Designing a nanobody against an AHH domain-containing protein

A surface that mixes hydrophobic side chains, charged groups and exposed backbone poses a chemical problem: a binder has to cover nonpolar atoms without leaving buried polar ones unpaired. The site considered here, formed by helices and loops of an AHH domain-containing protein from the Chryseobacterium group, is such a surface.

Target sequence: MLKGDLRQAHHIIPWELYDNPVVQKASLSSNAFHMNEAINGIPLNNVQHYGSHANYNARIEQYLNNWNAANPNATPDQAYNYAMYIIQKAKTAIQNNPTIKINDLIF

Starting nanobody (VHH) sequence: QVQLVESGGGLVQAGDSLRLSCAASGRISSNGVAGWFRQAPGKERERVASIDWNGGSTDYADSVKGRFTISRDNAKRTLYLQMNTLKPEDTAVYYCAANGDNGRMYWGQGTQVTVSS

The two are predicted to dock like this:
Amino acid sequence: MLKGDLRQAHHIIPWELYDNPVVQKASLSSNAFHMNEAINGIPLNNVQHYGSHANYNARIEQYLNNWNAANPNATPDQAYNYAMYIIQKAKTAIQNNPTIKINDLIF
Amino acid sequence: QVQLVESGGGLVQAGDSLRLSCAASGRISSNGVAGWFRQAPGKERERVASIDWNGGSTDYADSVKGRFTISRDNAKRTLYLQMNTLKPEDTAVYYCAANGDNGRMYWGQGTQVTVSS
């Protein structure tokens, strides 16, 4: 296993957003989203993990909050689908930019 | 795949306004985000503002809220940063960044903004 394959697991939707309304609604969906699921985890190498994650966390929060405001009547399954969309969007940015600190990503 | 060229930097006095432009060419993601970062000497690069190409949703760092406005012209594939009420603390190299349709980030070469007191 290459160095970095045992990289720190990173919550793609960060734990700081556990009580976010979209995360909570998605947990009530038929798929029952949970923060610790493998789909919400991604390994980060040392370059990506370095430093603050504040910009990254704020970006995830912005996506969730904006969608929630635009979709006040969304069902739990719709919230789940949006959470999956955001996870994939962030995962793609992380995977395609292995030499960029997560805090410098734009997605 | 994506080329980004910033312009509009310069030397101004505190309180002045300045408008930065970023011309983007190549395969920009249709669901992508573009934004401005800045780096002052000896400091880490920080995110200043971002905007979705498609939906126009914006986000700003707290230090610039109410003073800076990000916008875009999708037809010209150009990103703007209107910087009002400039302070010496805004002195930095400003970089434009955007996602390509391959998911990779691309950066411009940067444009210097210097705000004297």

All structures and effects on binding described here are computed rather than measured. Each design adds substitutions to the best design so far, called the template. Substitutions are always in the binder, and numbering runs sequentially along each chain instead of following an antibody scheme.

Binder V33, in CDR1, rests against target I106 and F107. Binder M105, in CDR3, lies against target N97, D104, L105 and I106, with a backbone hydrogen bond to N97. Is predicted binding lost with V33L and M105L? Yes, it declines sharply. The binder can no longer be placed reliably, and this pair alone cannot show which substitution is responsible.

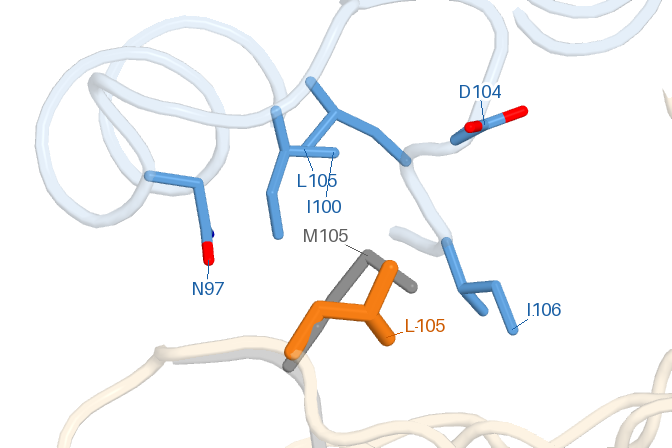
M105L near target N97, I100, D104, L105 and I106, with the old side chain gray, the new one orange and target residues blue. In every panel, a dashed line is a polar contact in that particular model; a bond that most other predictions lack is treated as absent in the text.

Binder D52, in CDR2, forms a salt bridge with target R59. How does the D52E design compare with the template in predicted affinity? It matches closely, and the template stays. E52 only grazes target R59 and Y63, which suggests that this salt bridge is dispensable.

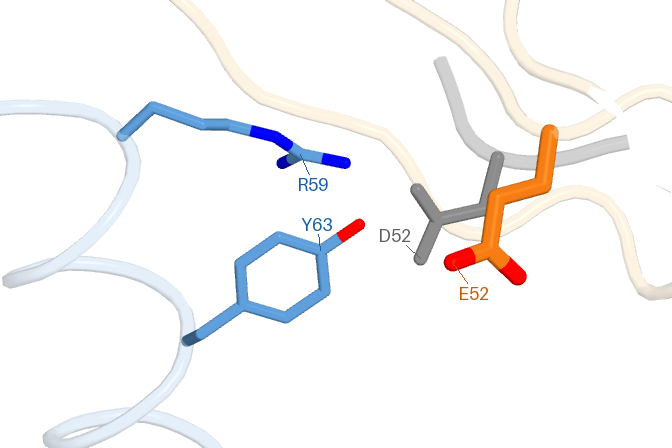
D52E near target R59 and Y63.

Binder V33 contacts target I106 and F107, while N102, in CDR3, just reaches target N96. Does modelled binding survive V33I and N102D intact? No, it weakens greatly. No dependable pose emerges, so contacts cannot explain the loss.

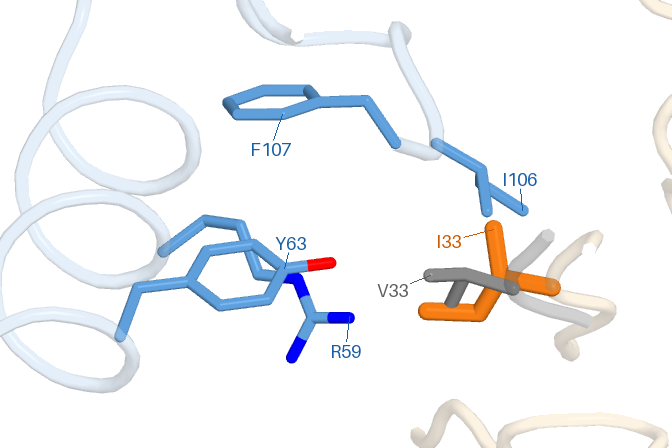
V33I near target R59, Y63, I106 and F107.

What is the predicted effect on complex formation of V33L alone, at that same contact with target I106 and F107? Complex formation is strongly disfavoured, and the binder's placement is uncertain. This substitution is thus enough to account for the first design's decline. Leucine is larger than valine and branches farther from the backbone, so shape probably matters here as well as hydrophobicity.

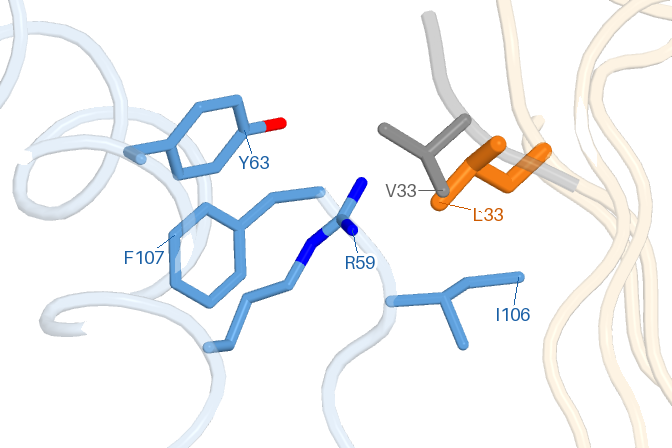
V33L near target R59, Y63, I106 and F107.

Binder D59, in CDR2, leans on target Q62. Binder N99, in CDR3, touches target I106 and hydrogen-bonds to its backbone. Does computed binding rise after D59G and N99L? No, it falls steeply, leaving no trustworthy pose. A leucine side chain cannot make that hydrogen bond, and glycine may loosen CDR2, so either could contribute.

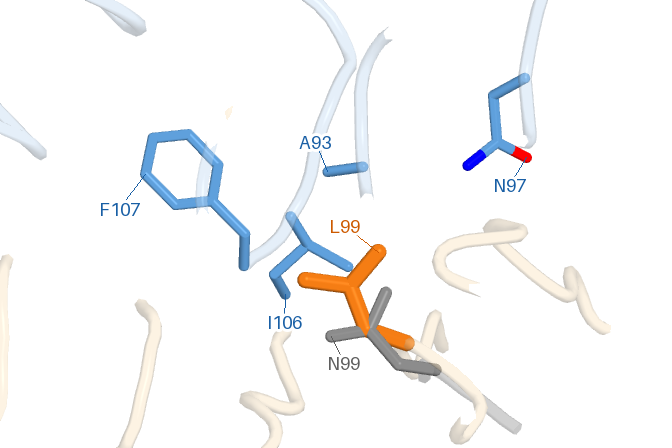
N99L, laid onto the earlier design's pose, near target A93, N97, I106 and F107.

Binder A34, in CDR1, lightly touches target I106. Is A34N expected to enhance or reduce affinity? It is expected to reduce it. The new contacts are uncertain, but a larger, polar side chain may fit poorly where alanine sits.

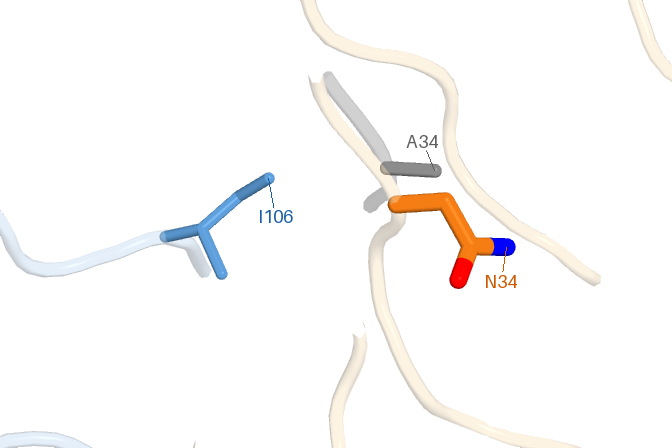
A34N near target I106.

Binder G35, in CDR1, skims target I106, and R104, in CDR3, skims target N96 and N97. Is predicted binding lost with G35D and R104G? Yes, it declines greatly, and the starting design remains the template. There is no reliable pose to inspect. A charge beside the target's isoleucine and a more flexible CDR3 are both plausible causes.

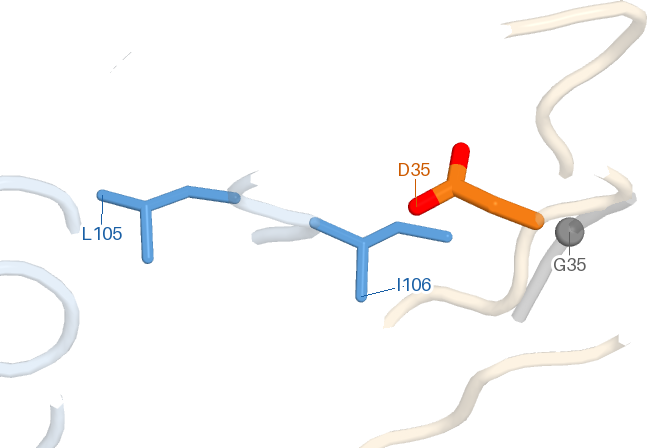
G35D, laid onto the earlier design's pose, near target L105 and I106.

Binder D52 pairs with target R59, and binder M105 lies along target N97, D104, L105 and I106. How does a design with D52E and M105Q compare in predicted affinity? It outperforms the template and replaces it, carrying both substitutions forward.

Q105 keeps the backbone hydrogen bond to target N97, rests against target I100, L105 and I106, and adds hydrogen bonds to the backbone of target D104 and I106. E52 only brushes target Y63. Elsewhere, binder F37 gains contact with target I106, binder R45 gains a backbone hydrogen bond to target N55, and binder D59 pairs with target R59, while binder E44 loses its salt bridge to target K101. Since D52E alone changes little, M105Q is the likely source of the gain. Glutamine has roughly methionine's reach, and its amide can also satisfy exposed backbone groups.

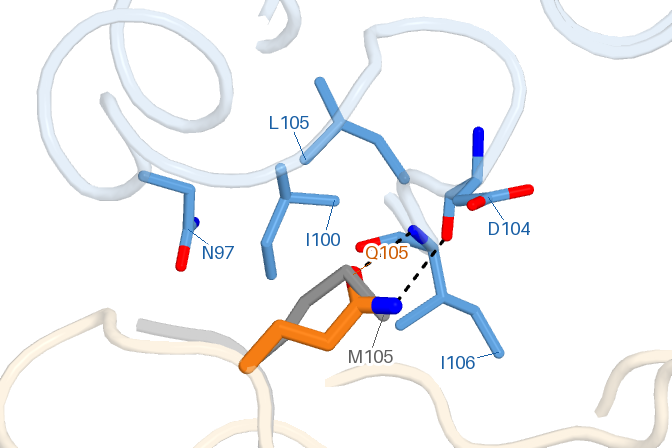
M105Q near target N97, I100, D104, L105 and I106.

Binder G103, in CDR3, makes a backbone hydrogen bond to target N97. Does modelled binding survive G103F intact? Yes, and it improves, so this design becomes the template. F103 keeps the bond and lays its ring against target K89, T92, A93 and F107, probably burying nonpolar surface that glycine leaves open.

The pose also shifts. Binder E52 takes over from D59 in the salt bridge with target R59, and binder N102 gains a backbone hydrogen bond to target N96. Binder R45 loses its bond to target N55, and binder A97 eases away from target I106.

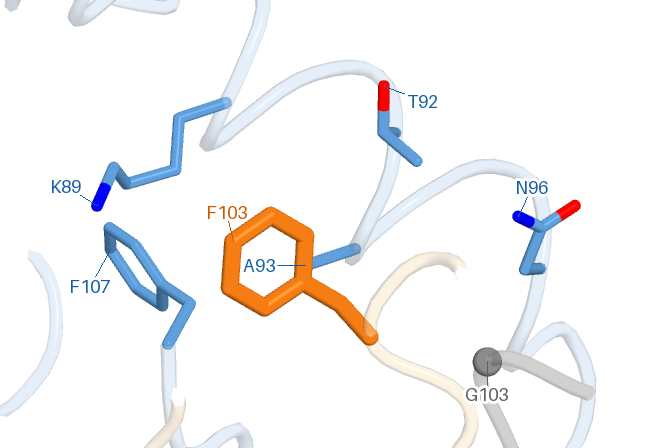
G103F near target K89, T92, A93, N96 and F107.

In this template, binder V33 still contacts target I106 and F107, and binder N99 still bonds to the I106 backbone. What is the predicted effect of V33L and N99L on complex formation? It is strongly disfavoured. L33 keeps only its contact with target F107, while L99 touches target I106 without the hydrogen bond. Among other changes, binder E52 loses its salt bridge and binder R47 approaches the like-charged target R59. The result agrees with that of V33L alone, so the share due to N99L is unknown.

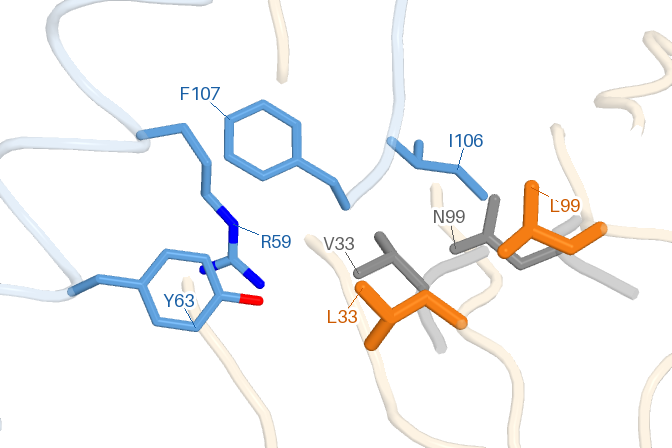
V33L and N99L near target R59, Y63, I106 and F107.

Binder N54, in CDR2, has no lasting contact with the target. Does computed binding rise after N54S? No, it stays about flat, and the template is kept. S54 finds no steady partner either, which probably explains the indifference.

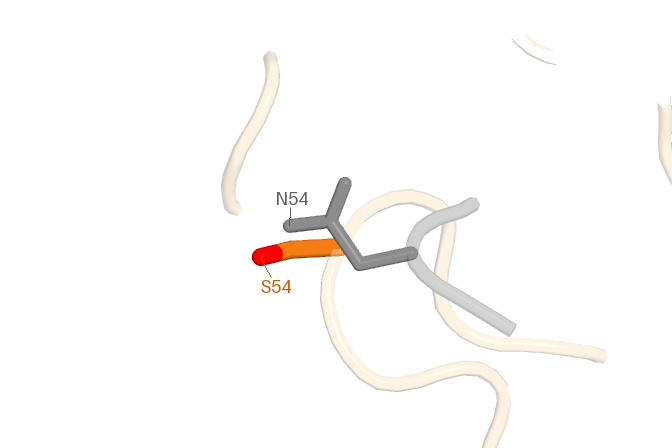
N54S, with no target residue close enough to be drawn.

Binder N102 makes a backbone hydrogen bond to target N96. Is N102D expected to enhance or reduce affinity? It is expected to reduce it. The pose shifts, and D102 scarcely reaches target N96. Binder E52 loses its salt bridge, and binder N99 and F103 lose their packing against target I106 and K89, respectively. New hydrogen bonds from binder R45, R47 and S50 apparently do not compensate. Aspartate is close to asparagine in shape, so its charge or its lack of a side-chain donor is the likely cause.

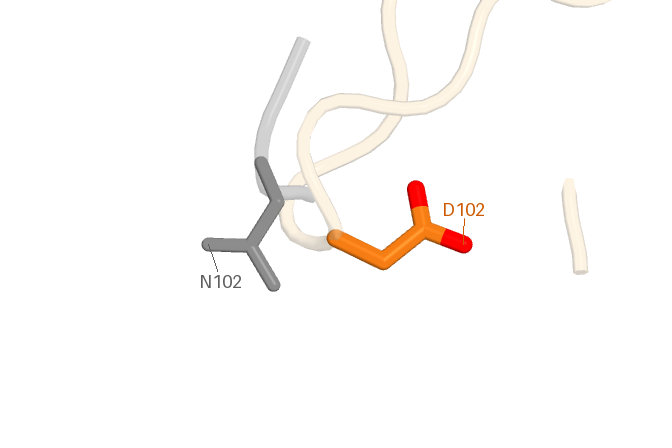
N102D, with the old binder laid onto the new pose and no target residue close enough to be drawn.

With binder V33 against target I106 and F107, and binder N102 bonded to target N96, is predicted binding lost when V33I and N102D are made on the present template? Yes, it declines. I33 keeps valine's contacts, but the pose shifts, D102 loses its bond to target N96, and binder N99 loses its bond to target I106. N102D alone also brings a decline, so isoleucine offers no rescue, and its own effect is unresolved.

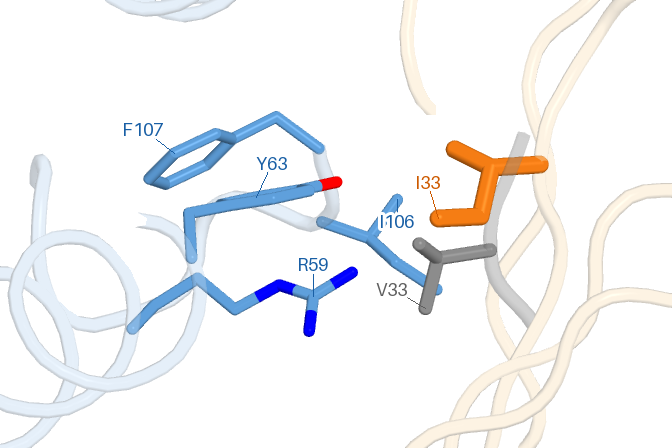
V33I near target R59, Y63, I106 and F107.

Binder A34 and A97, the latter in CDR3, both make glancing contact with target I106. How does a design with A34R and A97N compare in predicted affinity? It falls far short of the template. The binder's new N97 sits against target I106, and R34 hardly meets it. These contacts do not explain the loss, though the larger side chains might strain the bases of the binder's loops.

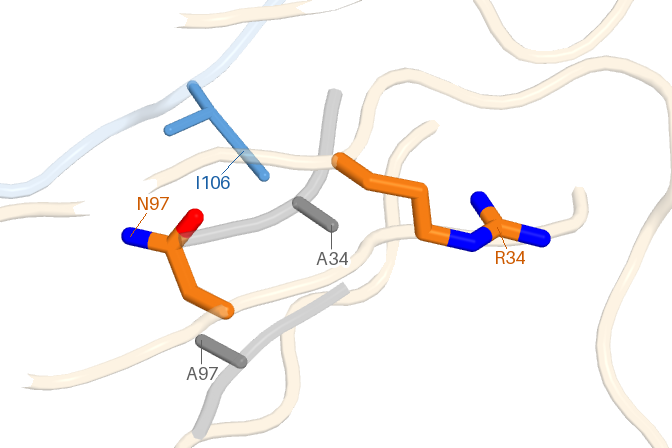
A97N and A34R near target I106.

Binder A98 just meets target I106, whose backbone bonds to binder N99. Does modelled binding survive A98Y and N99V intact? No, it weakens greatly. Y98 remains marginal to the interface, and V99 touches target I106 without a hydrogen bond. Binder E44 gains bonds to target S52, but binder E52 and N102 lose their links to target R59 and N96. The missing amide may be responsible, as may the bulk of tyrosine.

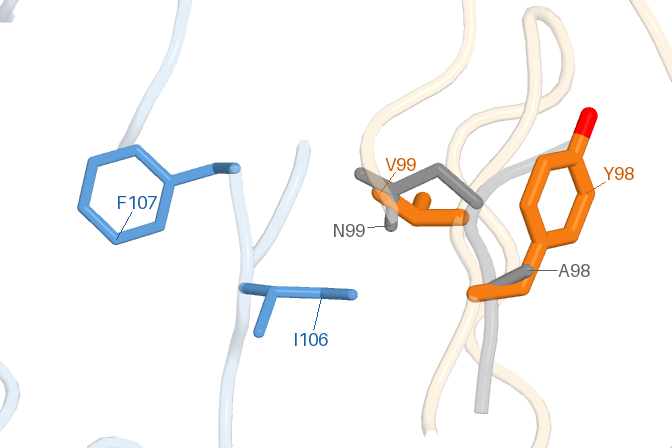
N99V and A98Y near target I106 and F107.

Binder N99 and N102 hydrogen-bond to target I106 and N96, respectively. What is the predicted effect of N99D and N102L on complex formation? It is disfavoured. L102 preserves the backbone bond, but D99 only grazes target I106, and binder F103 loses its packing against target K89, A93 and F107. Aspartate cannot donate a hydrogen bond as asparagine does, which may matter, although neither substitution is tested alone.

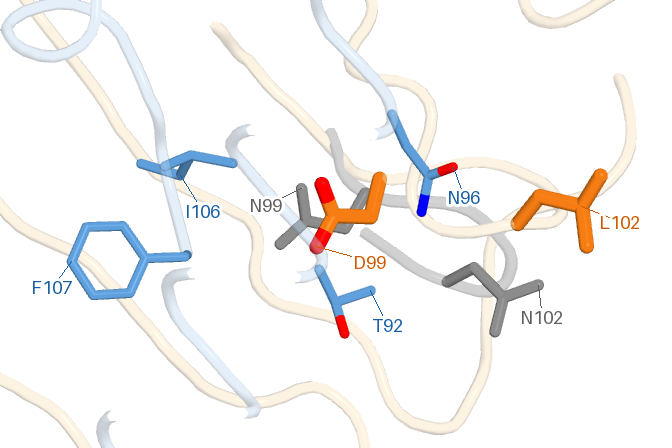
N102L and N99D near target T92, N96, I106 and F107.

The best design overall carries D52E, M105Q and G103F. It is predicted to bind far better than the starting nanobody, with moderate confidence in the modelled interface.

Final sequence: QVQLVESGGGLVQAGDSLRLSCAASGRISSNGVAGWFRQAPGKERERVASIEWNGGSTDYADSVKGRFTISRDNAKRTLYLQMNTLKPEDTAVYYCAANGDNFRQYWGQGTQVTVSS

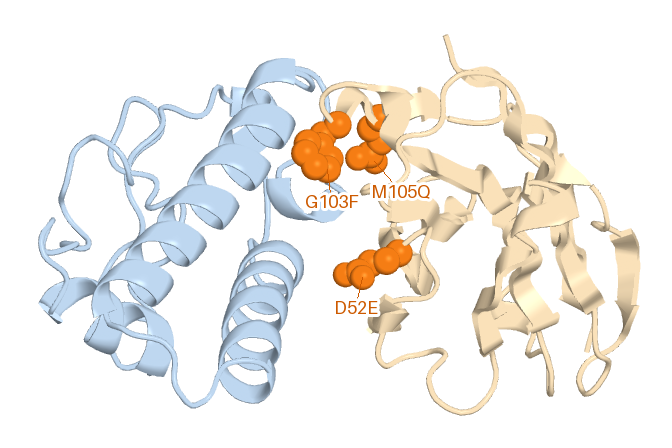
The whole final complex, with the target pale blue, the binder pale orange and the side chains that differ from the start as orange spheres.

The predictions favour a binder that covers the target's loop around I106 and F107 while hydrogen-bonding to its backbone. CDR3 carries most of this interface. The clearest evidence supports glutamine at binder position 105, to pair with that backbone, and phenylalanine at 103, to span target F107 and the neighbouring helix. Asparagine is preferred to aspartate at 102. Binder N99 also appears worth keeping, though it is only ever replaced alongside another residue. Binder V33 and framework F37 add hydrophobic contact around target I106, while binder position 52 accepts either acidic residue and 54 tolerates serine.

In the binder, the predictions argue against leucine at 33, asparagine at 34 and aspartate at 102. Less directly, they discourage enlarging the small residues at 35, 97 and 98, or giving up the amide at 99.